# Designing a minibinder against a HicA toxin

A phenylalanine sits on a strand of this bacterial type II toxin-antitoxin HicA family toxin, in a site that runs across several strands and onto a neighbouring helical stretch. A 91-residue minibinder meets it with its second and third helices. All structures and binding effects here are computed, not measured, and may be mistaken.

Target: MPWSQLPRISGREAIGSLERLGFRIDRQNGSHVFLERVRAVDQIDRCSVPRHDELALGTLAAGILRPANVTLEEFKDNL

Starting design: MSEEEALVRADVEELKEALRELEALVEGNPEARETIEFFLFNVENADAKEYVDYFLRIAYDLEEMAREAGNERAVRAARRAIRILERIRRR

Modelled complex:
């Protein structure tokens, strides 16, 4: 599924999907929420989500989802 | 502050320098610039050792973007950032 098919979403909506995928909030620092998902003792996914009303597509794809090992499909399925 | 913490803090300052250099080298590419600004914010606001693997993946994406653009100077700046992150990870 191409990244261009992502709906325009807020940081809050992104955090919601990530939480449903097993991420938990680590902390909030300024305008970002930092999340982690423990898959195993040595396998922790981490990311940062801006609290913007609308996330730039590039930030969502390259800065958040891909580096946190989240596929576009599973992310969309949990919006 | 422990000796390890001081070394990581120095590495983080060096990382920020590399990312600012990279940003200057890609100023004609808005997507790349946005990704670097996002990265700099995270470097300023997250524990580098805890987030080092996340940061490495962002840096690899930036290297690939620079390579696809044929921007050799940007590739070298991205690789410097990667080396610094690998050093942080080893600490």
């Amino acid at each position: 599924m191409p990244w261009s098919q992502l709906p325009r979403i807020s940081g809050r909506e992104a955090i919601g999907s990530l939480e449903r995928l097993g991420f938990r909030i680590d902390r909030q620092n300024g305008s970002h929420v930092f999340l982690e998902r423990v898959r195993a003792v040595d396998q922790i996914d981490r990311c940062s989500v801006p609290r913007h009303d609308e996330l730039a597509l590039g930030t969502l794809a390259a800065g958040i989802l891909r580096p946190a090992n989240v596929t576009l499909e599973e992310f969309k399925d949990n919006l | 502050m422990s000796e390890e913490e001081a070394l990581v803090r120095a590495d983080v300052e060096e990382l920020k320098e590399a990312l600012r250099e990279l940003e200057a080298l890609v100023e004609g590419n808005p997507e790349a610039r946005e990704t670097i600004e996002f990265f700099l914010f995270n470097v300023e606001n997250a524990d580098a050792k805890e987030y080092v693997d996340y940061f490495l993946r962002i840096a690899y994406d930036l290297e690939e973007m620079a390579r696809e653009a044929g921007n050799e100077r940007a590739v070298r700046a991205a690789r410097r950032a990667i080396r610094i992150l690998e050093r942080i990870r080893r600490r």

Every replacement is in the binder. Each variant is made from, and compared with, the best design so far, called the working design.

1. Does A46G/E50K favour binding or disfavour it? Prediction: it favours it, and both replacements are kept. Binder Glu50, on the third helix, sits near the like charge of target Asp26. Lysine turns that repulsion into a salt bridge and keeps the backbone hydrogen bond to target Arg46. This probably outweighs the packing on target Phe34 that glycine gives up in the loop, though neither replacement is tested alone.

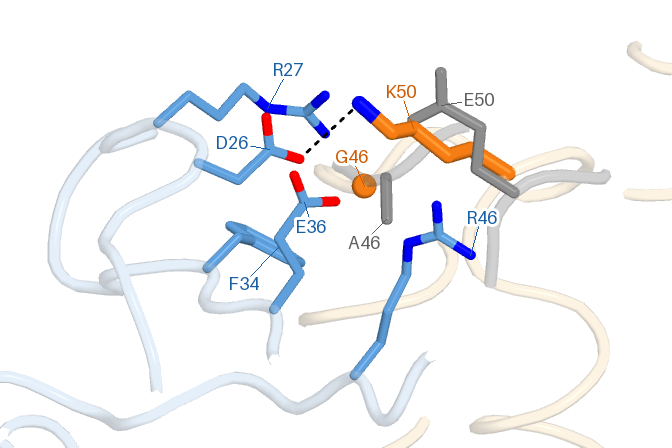
E50K and A46G near target Asp26, Phe34 and Arg46, with old side chains gray, new ones orange and target residues blue. These views use one predicted model apiece and draw its polar contacts as dashes; a bond that most other predictions lack is treated as absent in the text.

2. Does K50I/Y54K damage binding? Prediction: it does, severely, and no reliable complex emerges. Isoleucine cannot form the salt bridge to target Asp26. Lysine replaces a third-helix tyrosine that lies against target Arg46, Cys47, Gly63 and Pro67 and hydrogen-bonds to the backbone of Ser48 and Gly63. Either loss could be responsible.

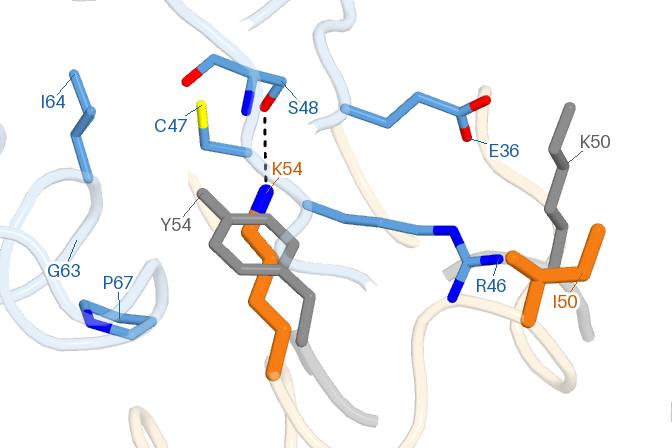
Y54K and K50I with target Arg46, Cys47, Ser48, Gly63 and Pro67.

3. Where does F38Y/D47Q stand against the working design? Prediction: behind it. Binder Phe38, on the second helix, nestles among target His32, Ser48, Pro50, Thr59, Gly63 and Ile64. Tyrosine gains a hydrogen bond to the Ser48 backbone but loses packing on His32 and Ser48, while the loop glutamine settles against target Arg27 and Phe34. These contacts do not clearly explain the decline.

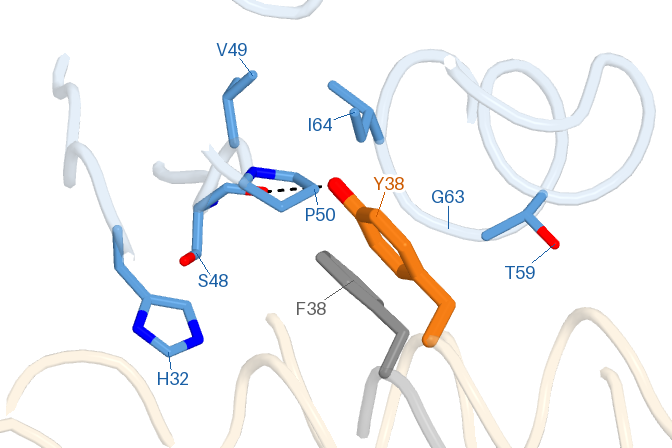
F38Y among target His32, Ser48, Pro50, Thr59 and Ile64.

4. Is N42F/D61N affinity-enhancing, affinity-reducing or neutral? Prediction: strongly affinity-reducing. On the second helix, phenylalanine trades hydrogen bonds to target His32 and Ser48 for packing. On the third, asparagine reduces a salt bridge with target Arg66 to a hydrogen bond. Binder Asn45, Tyr51 and Tyr54 also lose hydrogen bonds, suggesting that the bulky ring may unsettle its neighbours.

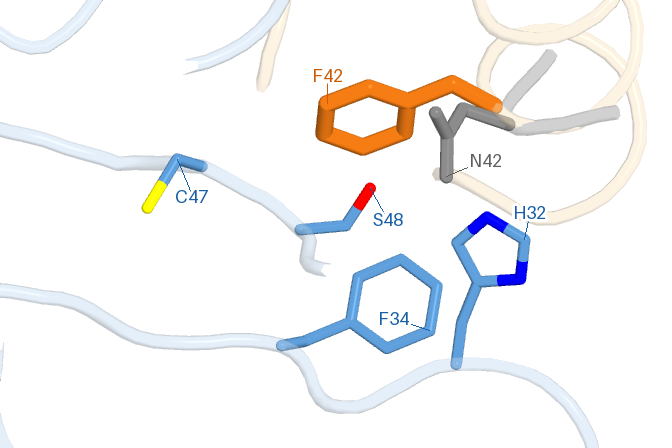
N42F beside target His32, Phe34, Cys47 and Ser48.

5. Does F38Q/Y51F/Y54H/I58V help binding or hurt it? Prediction: it hurts badly, leaving the binder without a dependable placement. Position 38 loses its ring, Tyr51 loses the hydroxyl that bonds to target Asp26, and positions 54 and 58, both against target Pro67, shrink. The damage cannot be assigned to any one replacement.

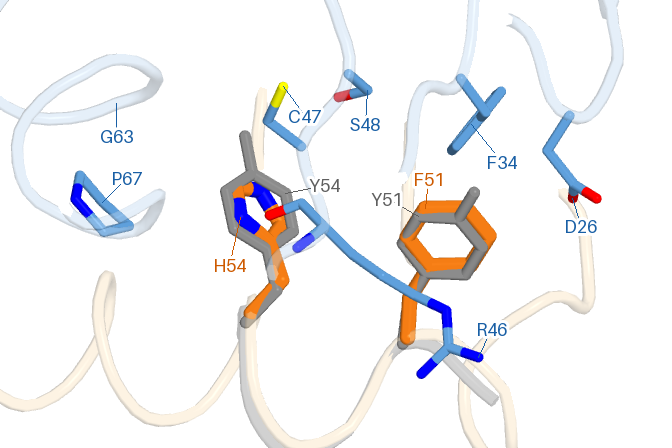
Y54H and Y51F with target Asp26, Phe34, Arg46 and Pro67.

6. Does N45D harm binding? Prediction: it doesn't; binding is about the same, and the working design stands. This residue, at the end of the second helix, keeps its backbone hydrogen bond to target Asn29 and loses the one to Arg27. Contact through the backbone may explain why a similarly sized side chain makes little difference.

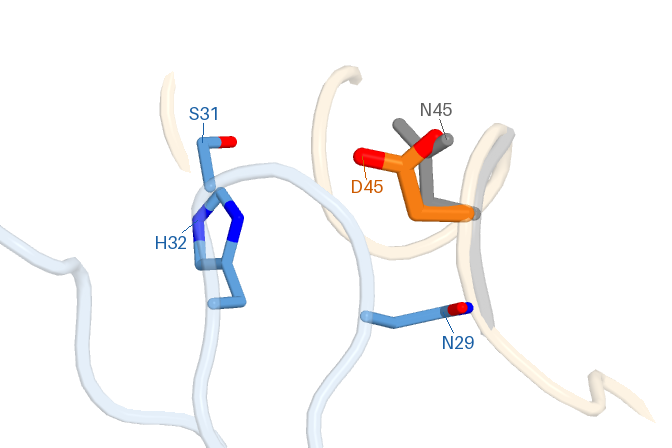
N45D near target Asn29, Ser31 and His32.

7. How does F38R/N42V compare with the working design? Prediction: far behind, with no trustworthy bound arrangement. Arginine brings a long, charged chain to the snug spot beside target Thr59 and Ile64, and valine's side chain cannot hydrogen-bond to target His32 or Ser48. Both are plausible costs.

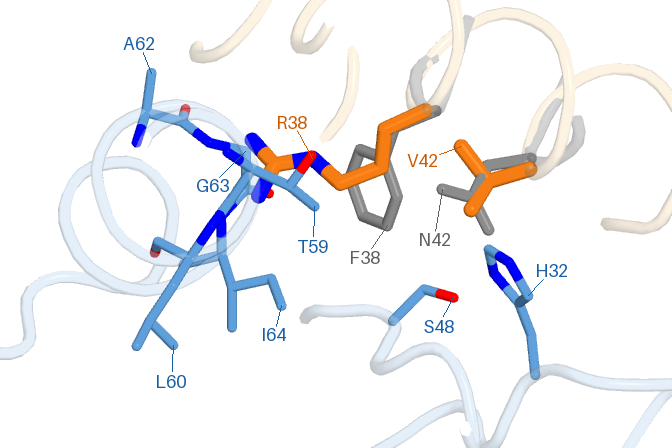
F38R and N42V, laid onto the earlier design's pose, with target His32, Ser48, Thr59 and Ile64.

8. Does N45H/Y51E raise affinity, lower it or leave it alone? Prediction: it lowers it sharply, and the complex cannot be modelled with confidence. Glutamate removes a ring that rests on target Phe34 and Arg46 and probably puts negative charge near target Asp26. That seems the likelier culprit, but histidine beside target Asn29 may contribute.

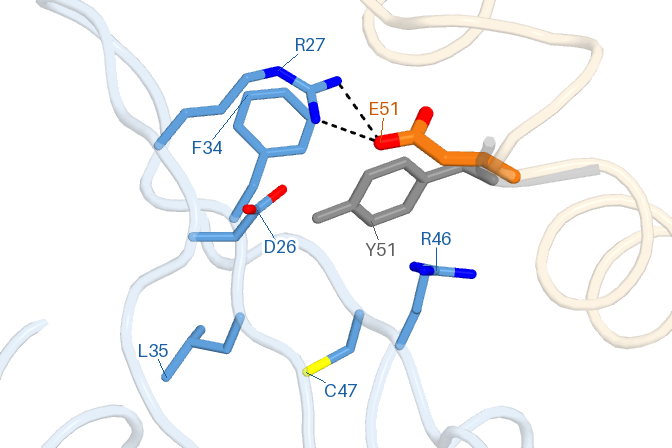
Y51E with target Asp26, Phe34 and Arg46.

9. Is Y54W favourable or unfavourable for binding? Prediction: unfavourable. Tryptophan still covers target Arg46, Cys47 and Pro67 and bonds to the Gly63 backbone, but its other backbone partner shifts from Ser48 to Arg46. Binder Phe38 also loses its packing on Ser48. Tyrosine's shape and hydroxyl appear to fit this junction of strand and helix better.

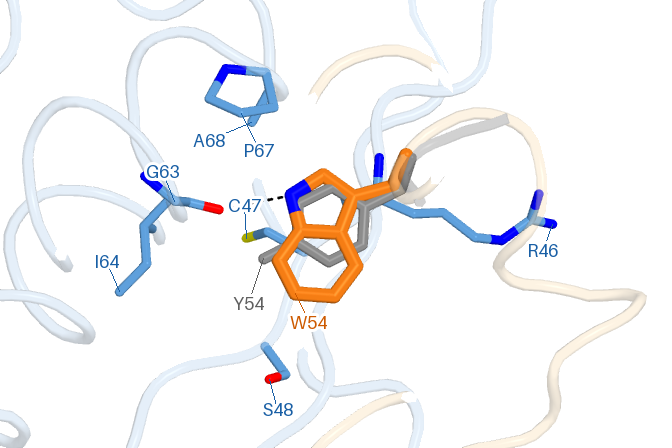
Y54W among target Arg46, Cys47, Ser48, Gly63 and Pro67.

10. Does E31P/F38L/F41L/D61Q impair binding? Prediction: it does; binding suffers. Leucine at 38 retains only target Pro50 from the ring's many partners, while leucine at 41 still touches target His32. Glutamine hydrogen-bonds to target Arg66 without pairing charges. Proline, a poor fit for most helical positions, contacts target Trp3 where glutamate met Gly58. Several costs probably add up.

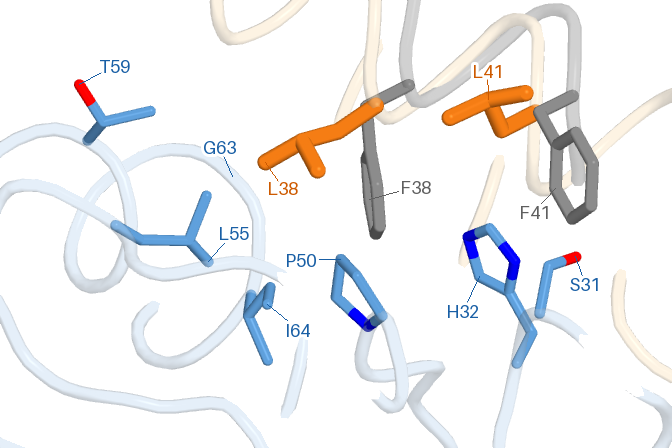
F38L and F41L with target His32, Pro50, Thr59 and Ile64.

11. Where does F38M fall relative to the working design? Prediction: below it. Methionine reaches target Pro50, Thr59, Gly63 and Ile64 but misses His32 and Ser48, and binder Tyr54 stops packing on Gly63. This lone replacement suggests that hydrophobicity is not enough here, and that a flat ring fits better than a flexible chain.

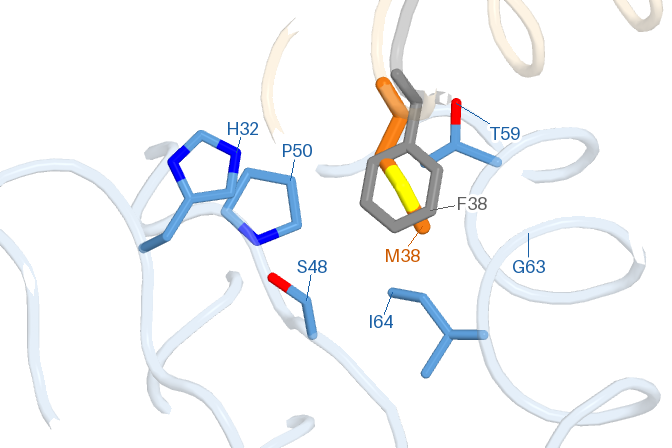
F38M among target His32, Ser48, Pro50, Thr59 and Ile64.

12. Is E31K/R57N enhancing, reducing or neutral for affinity? Prediction: greatly reducing, with no convincing docked structure. Lysine reverses a charge beside target Gly58. Asparagine shortens a third-helix arginine that rests on target Pro67 and hydrogen-bonds to its backbone and to Asn69. These peripheral contacts do not readily explain so large a fall.

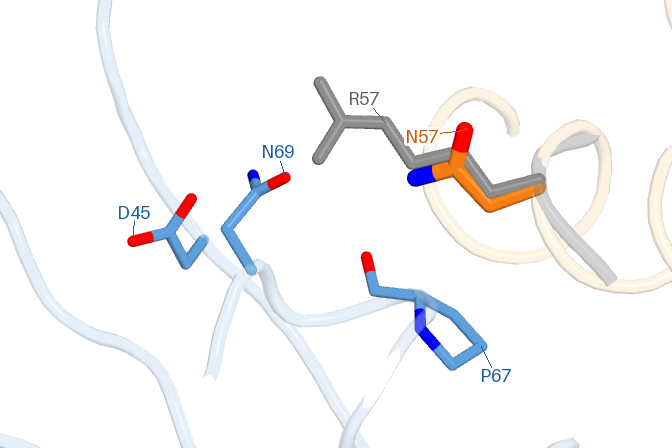
R57N, laid onto the earlier design's pose, near target Pro67 and Asn69.

13. Does N42T work for binding or against it? Prediction: for it, and this becomes the working design. Threonine keeps the hydrogen bond to target His32, gives up the one to Ser48, and packs on Phe34 and Ser48. A compact polar side chain seems to suit the close approach to these strands.

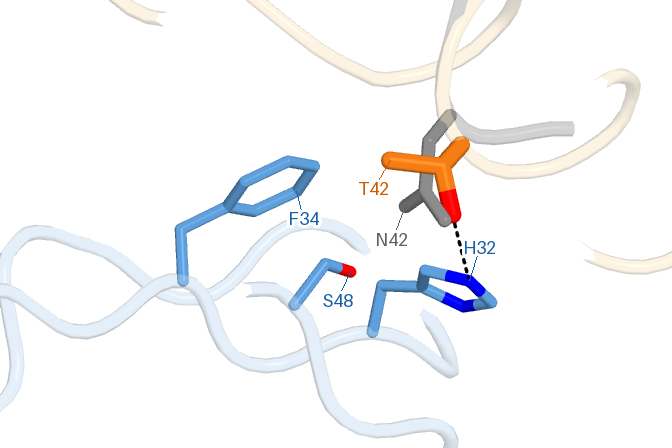
N42T beside target His32, Phe34 and Ser48.

14. Is F38L/D47W/Y54L/D61A harmful to binding? Prediction: yes, very. Leucine at 38 loses target Ser48 and Ile64. Leucine at 54 loses target Pro67 and the backbone bonds to Ser48 and Gly63. Alanine removes the salt bridge to target Arg66, and the loop tryptophan merely grazes Arg27, apparently offering little in return.

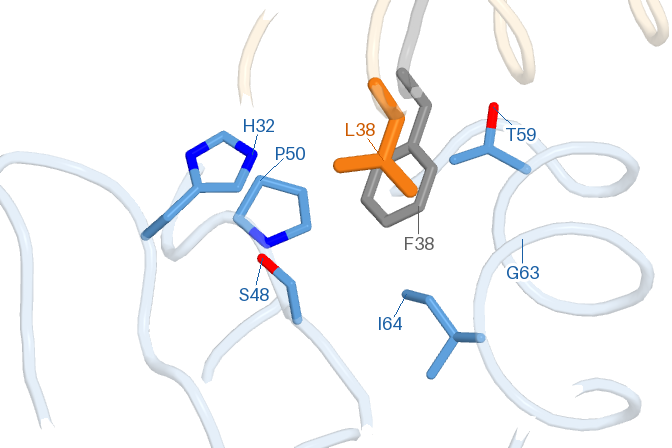
F38L among target His32, Ser48, Pro50, Thr59 and Ile64.

15. Where does T35V/F38H/F41A/V52S stand against the working design? Prediction: ahead, and all four replacements carry forward. Histidine keeps a flat ring against target Ser48, Thr59, Gly63 and Ile64 and adds a hydrogen bond to the Gly63 backbone. Alanine gives up most contact with target His32, position 35 still only brushes target Gly58 and Ala62, and position 52 has no lasting contact. Histidine is the likeliest source of the gain, though it is not isolated.

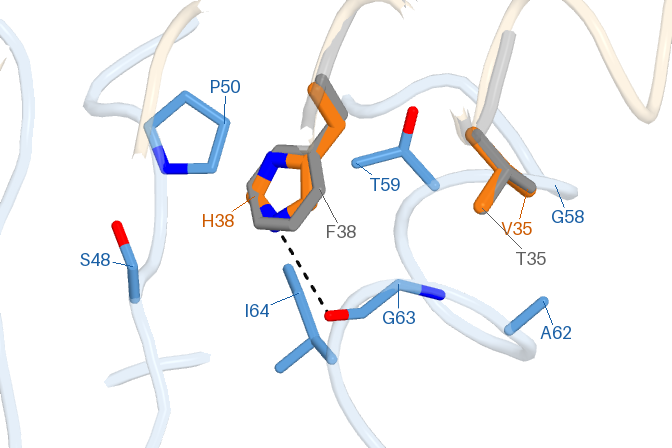
F38H and T35V with target Ser48, Gly58, Thr59, Ala62, Gly63 and Ile64.

16. Does I58K increase affinity, reduce it or do neither? Prediction: it reduces it. Lysine stays against target Pro67 and hydrogen-bonds to the Gly63 backbone, but binder His38 loses its own bond there, along with its packing on Gly63 and Ser48. The two side chains may be competing for the same backbone group.

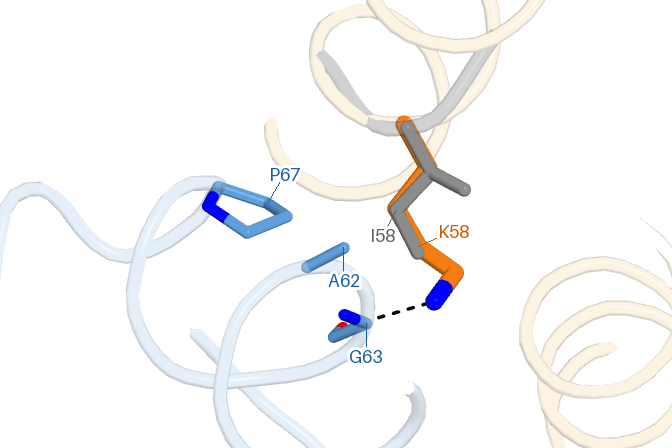
I58K near target Ala62, Gly63 and Pro67.

17. Does T42S/Y51F favour binding or disfavour it? Prediction: it favours it, and both are adopted. Serine exchanges threonine's packing for a hydrogen bond to target Ser48. Phenylalanine gives up the hydrogen bond to target Asp26 but packs on Asp26 and Cys47 as well as Phe34 and Arg46. Y51F also appears in variant 5, so that setback probably owes more to the accompanying replacements.

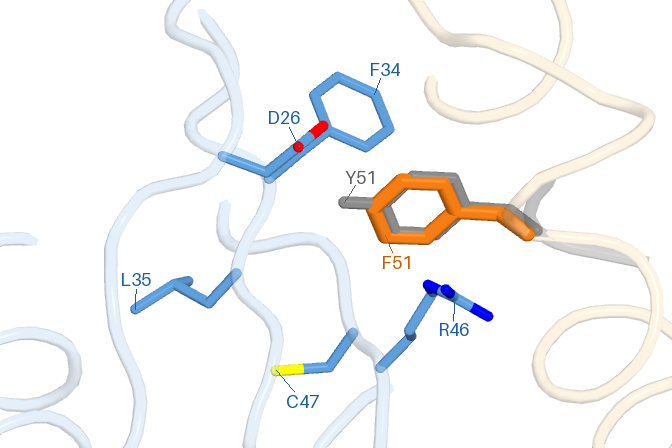
Y51F among target Asp26, Phe34, Arg46 and Cys47.

18. Does E31D/E34M/N45S/F51W weaken binding? Prediction: it does, by a wide margin. Tryptophan loses contact with target Cys47, and binder His38 loses a hydrogen bond to the Ser48 backbone while gaining one to His32. Aspartate falls out of contact, methionine touches target Ala56, and serine holds on to target Asn29. An oversized ring could be responsible, but the contacts change little for so large an effect.

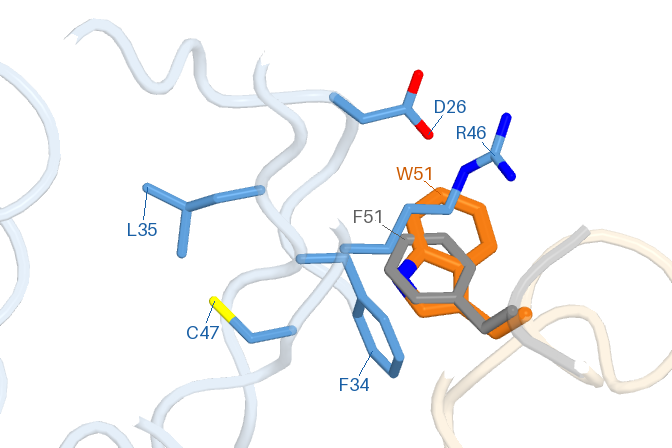
F51W among target Asp26, Phe34, Arg46 and Cys47.

19. How does R57N place against the working design? Prediction: behind it. Asparagine packs on target Pro67 and bonds to its backbone, but no longer reaches Asn69. Binder His38 and Asn45 also lose hydrogen bonds, to target Ser48 and Asn29 respectively. Arginine's length appears to help hold this edge in place.

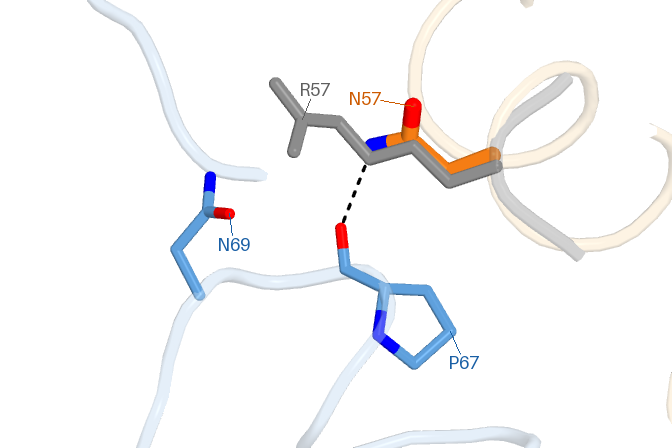
R57N near target Pro67 and Asn69.

The best design overall is variant 17, which carries T35V/F38H/F41A/N42S/A46G/E50K/Y51F/V52S. It is predicted to bind far better than the starting design, with a confidently modelled interface.

Final design: MSEEEALVRADVEELKEALRELEALVEGNPEAREVIEHFLASVENGDAKKFSDYFLRIAYDLEEMAREAGNERAVRAARRAIRILERIRRR

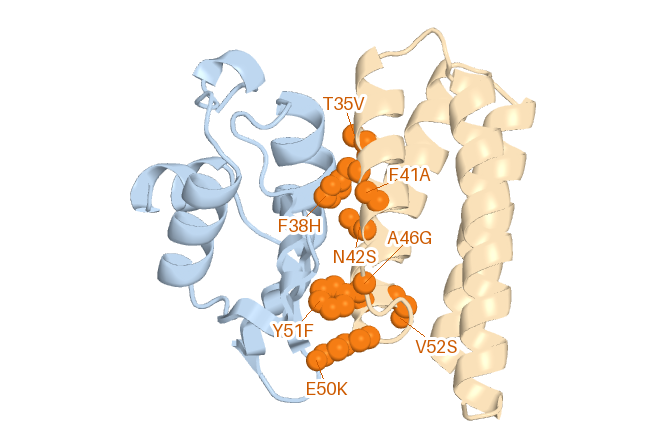
The final complex, with the target pale blue, the binder pale orange and side chains that differ from the start as orange spheres.

## What this target wants

At the centre, the predictions favour two rings that combine packing with hydrogen bonds to the backbone of target Ser48 and Gly63: histidine at binder position 38 and tyrosine at 54. Nearby, position 42 does best with a small hydroxyl-bearing side chain, and position 51 with a phenyl ring against target Phe34 and Arg46.

At the edges they favour complementary charges, with binder Lys50 facing target Asp26 and binder Asp61 facing target Arg66, though neither pairing is tested alone. Binder Arg57 and Ile58 cover target Pro67, with the arginine reaching on to Asn69. Binder Asn45 meets target Asn29 and tolerates a change to aspartate.

The clearest things to avoid, each predicted to weaken binding on its own, are methionine at 38, tryptophan at 54, asparagine at 57 and lysine at 58. Evidence from combined replacements also argues against other non-aromatic side chains at 38 or 54, bulk at 42, and glutamate or tryptophan at 51.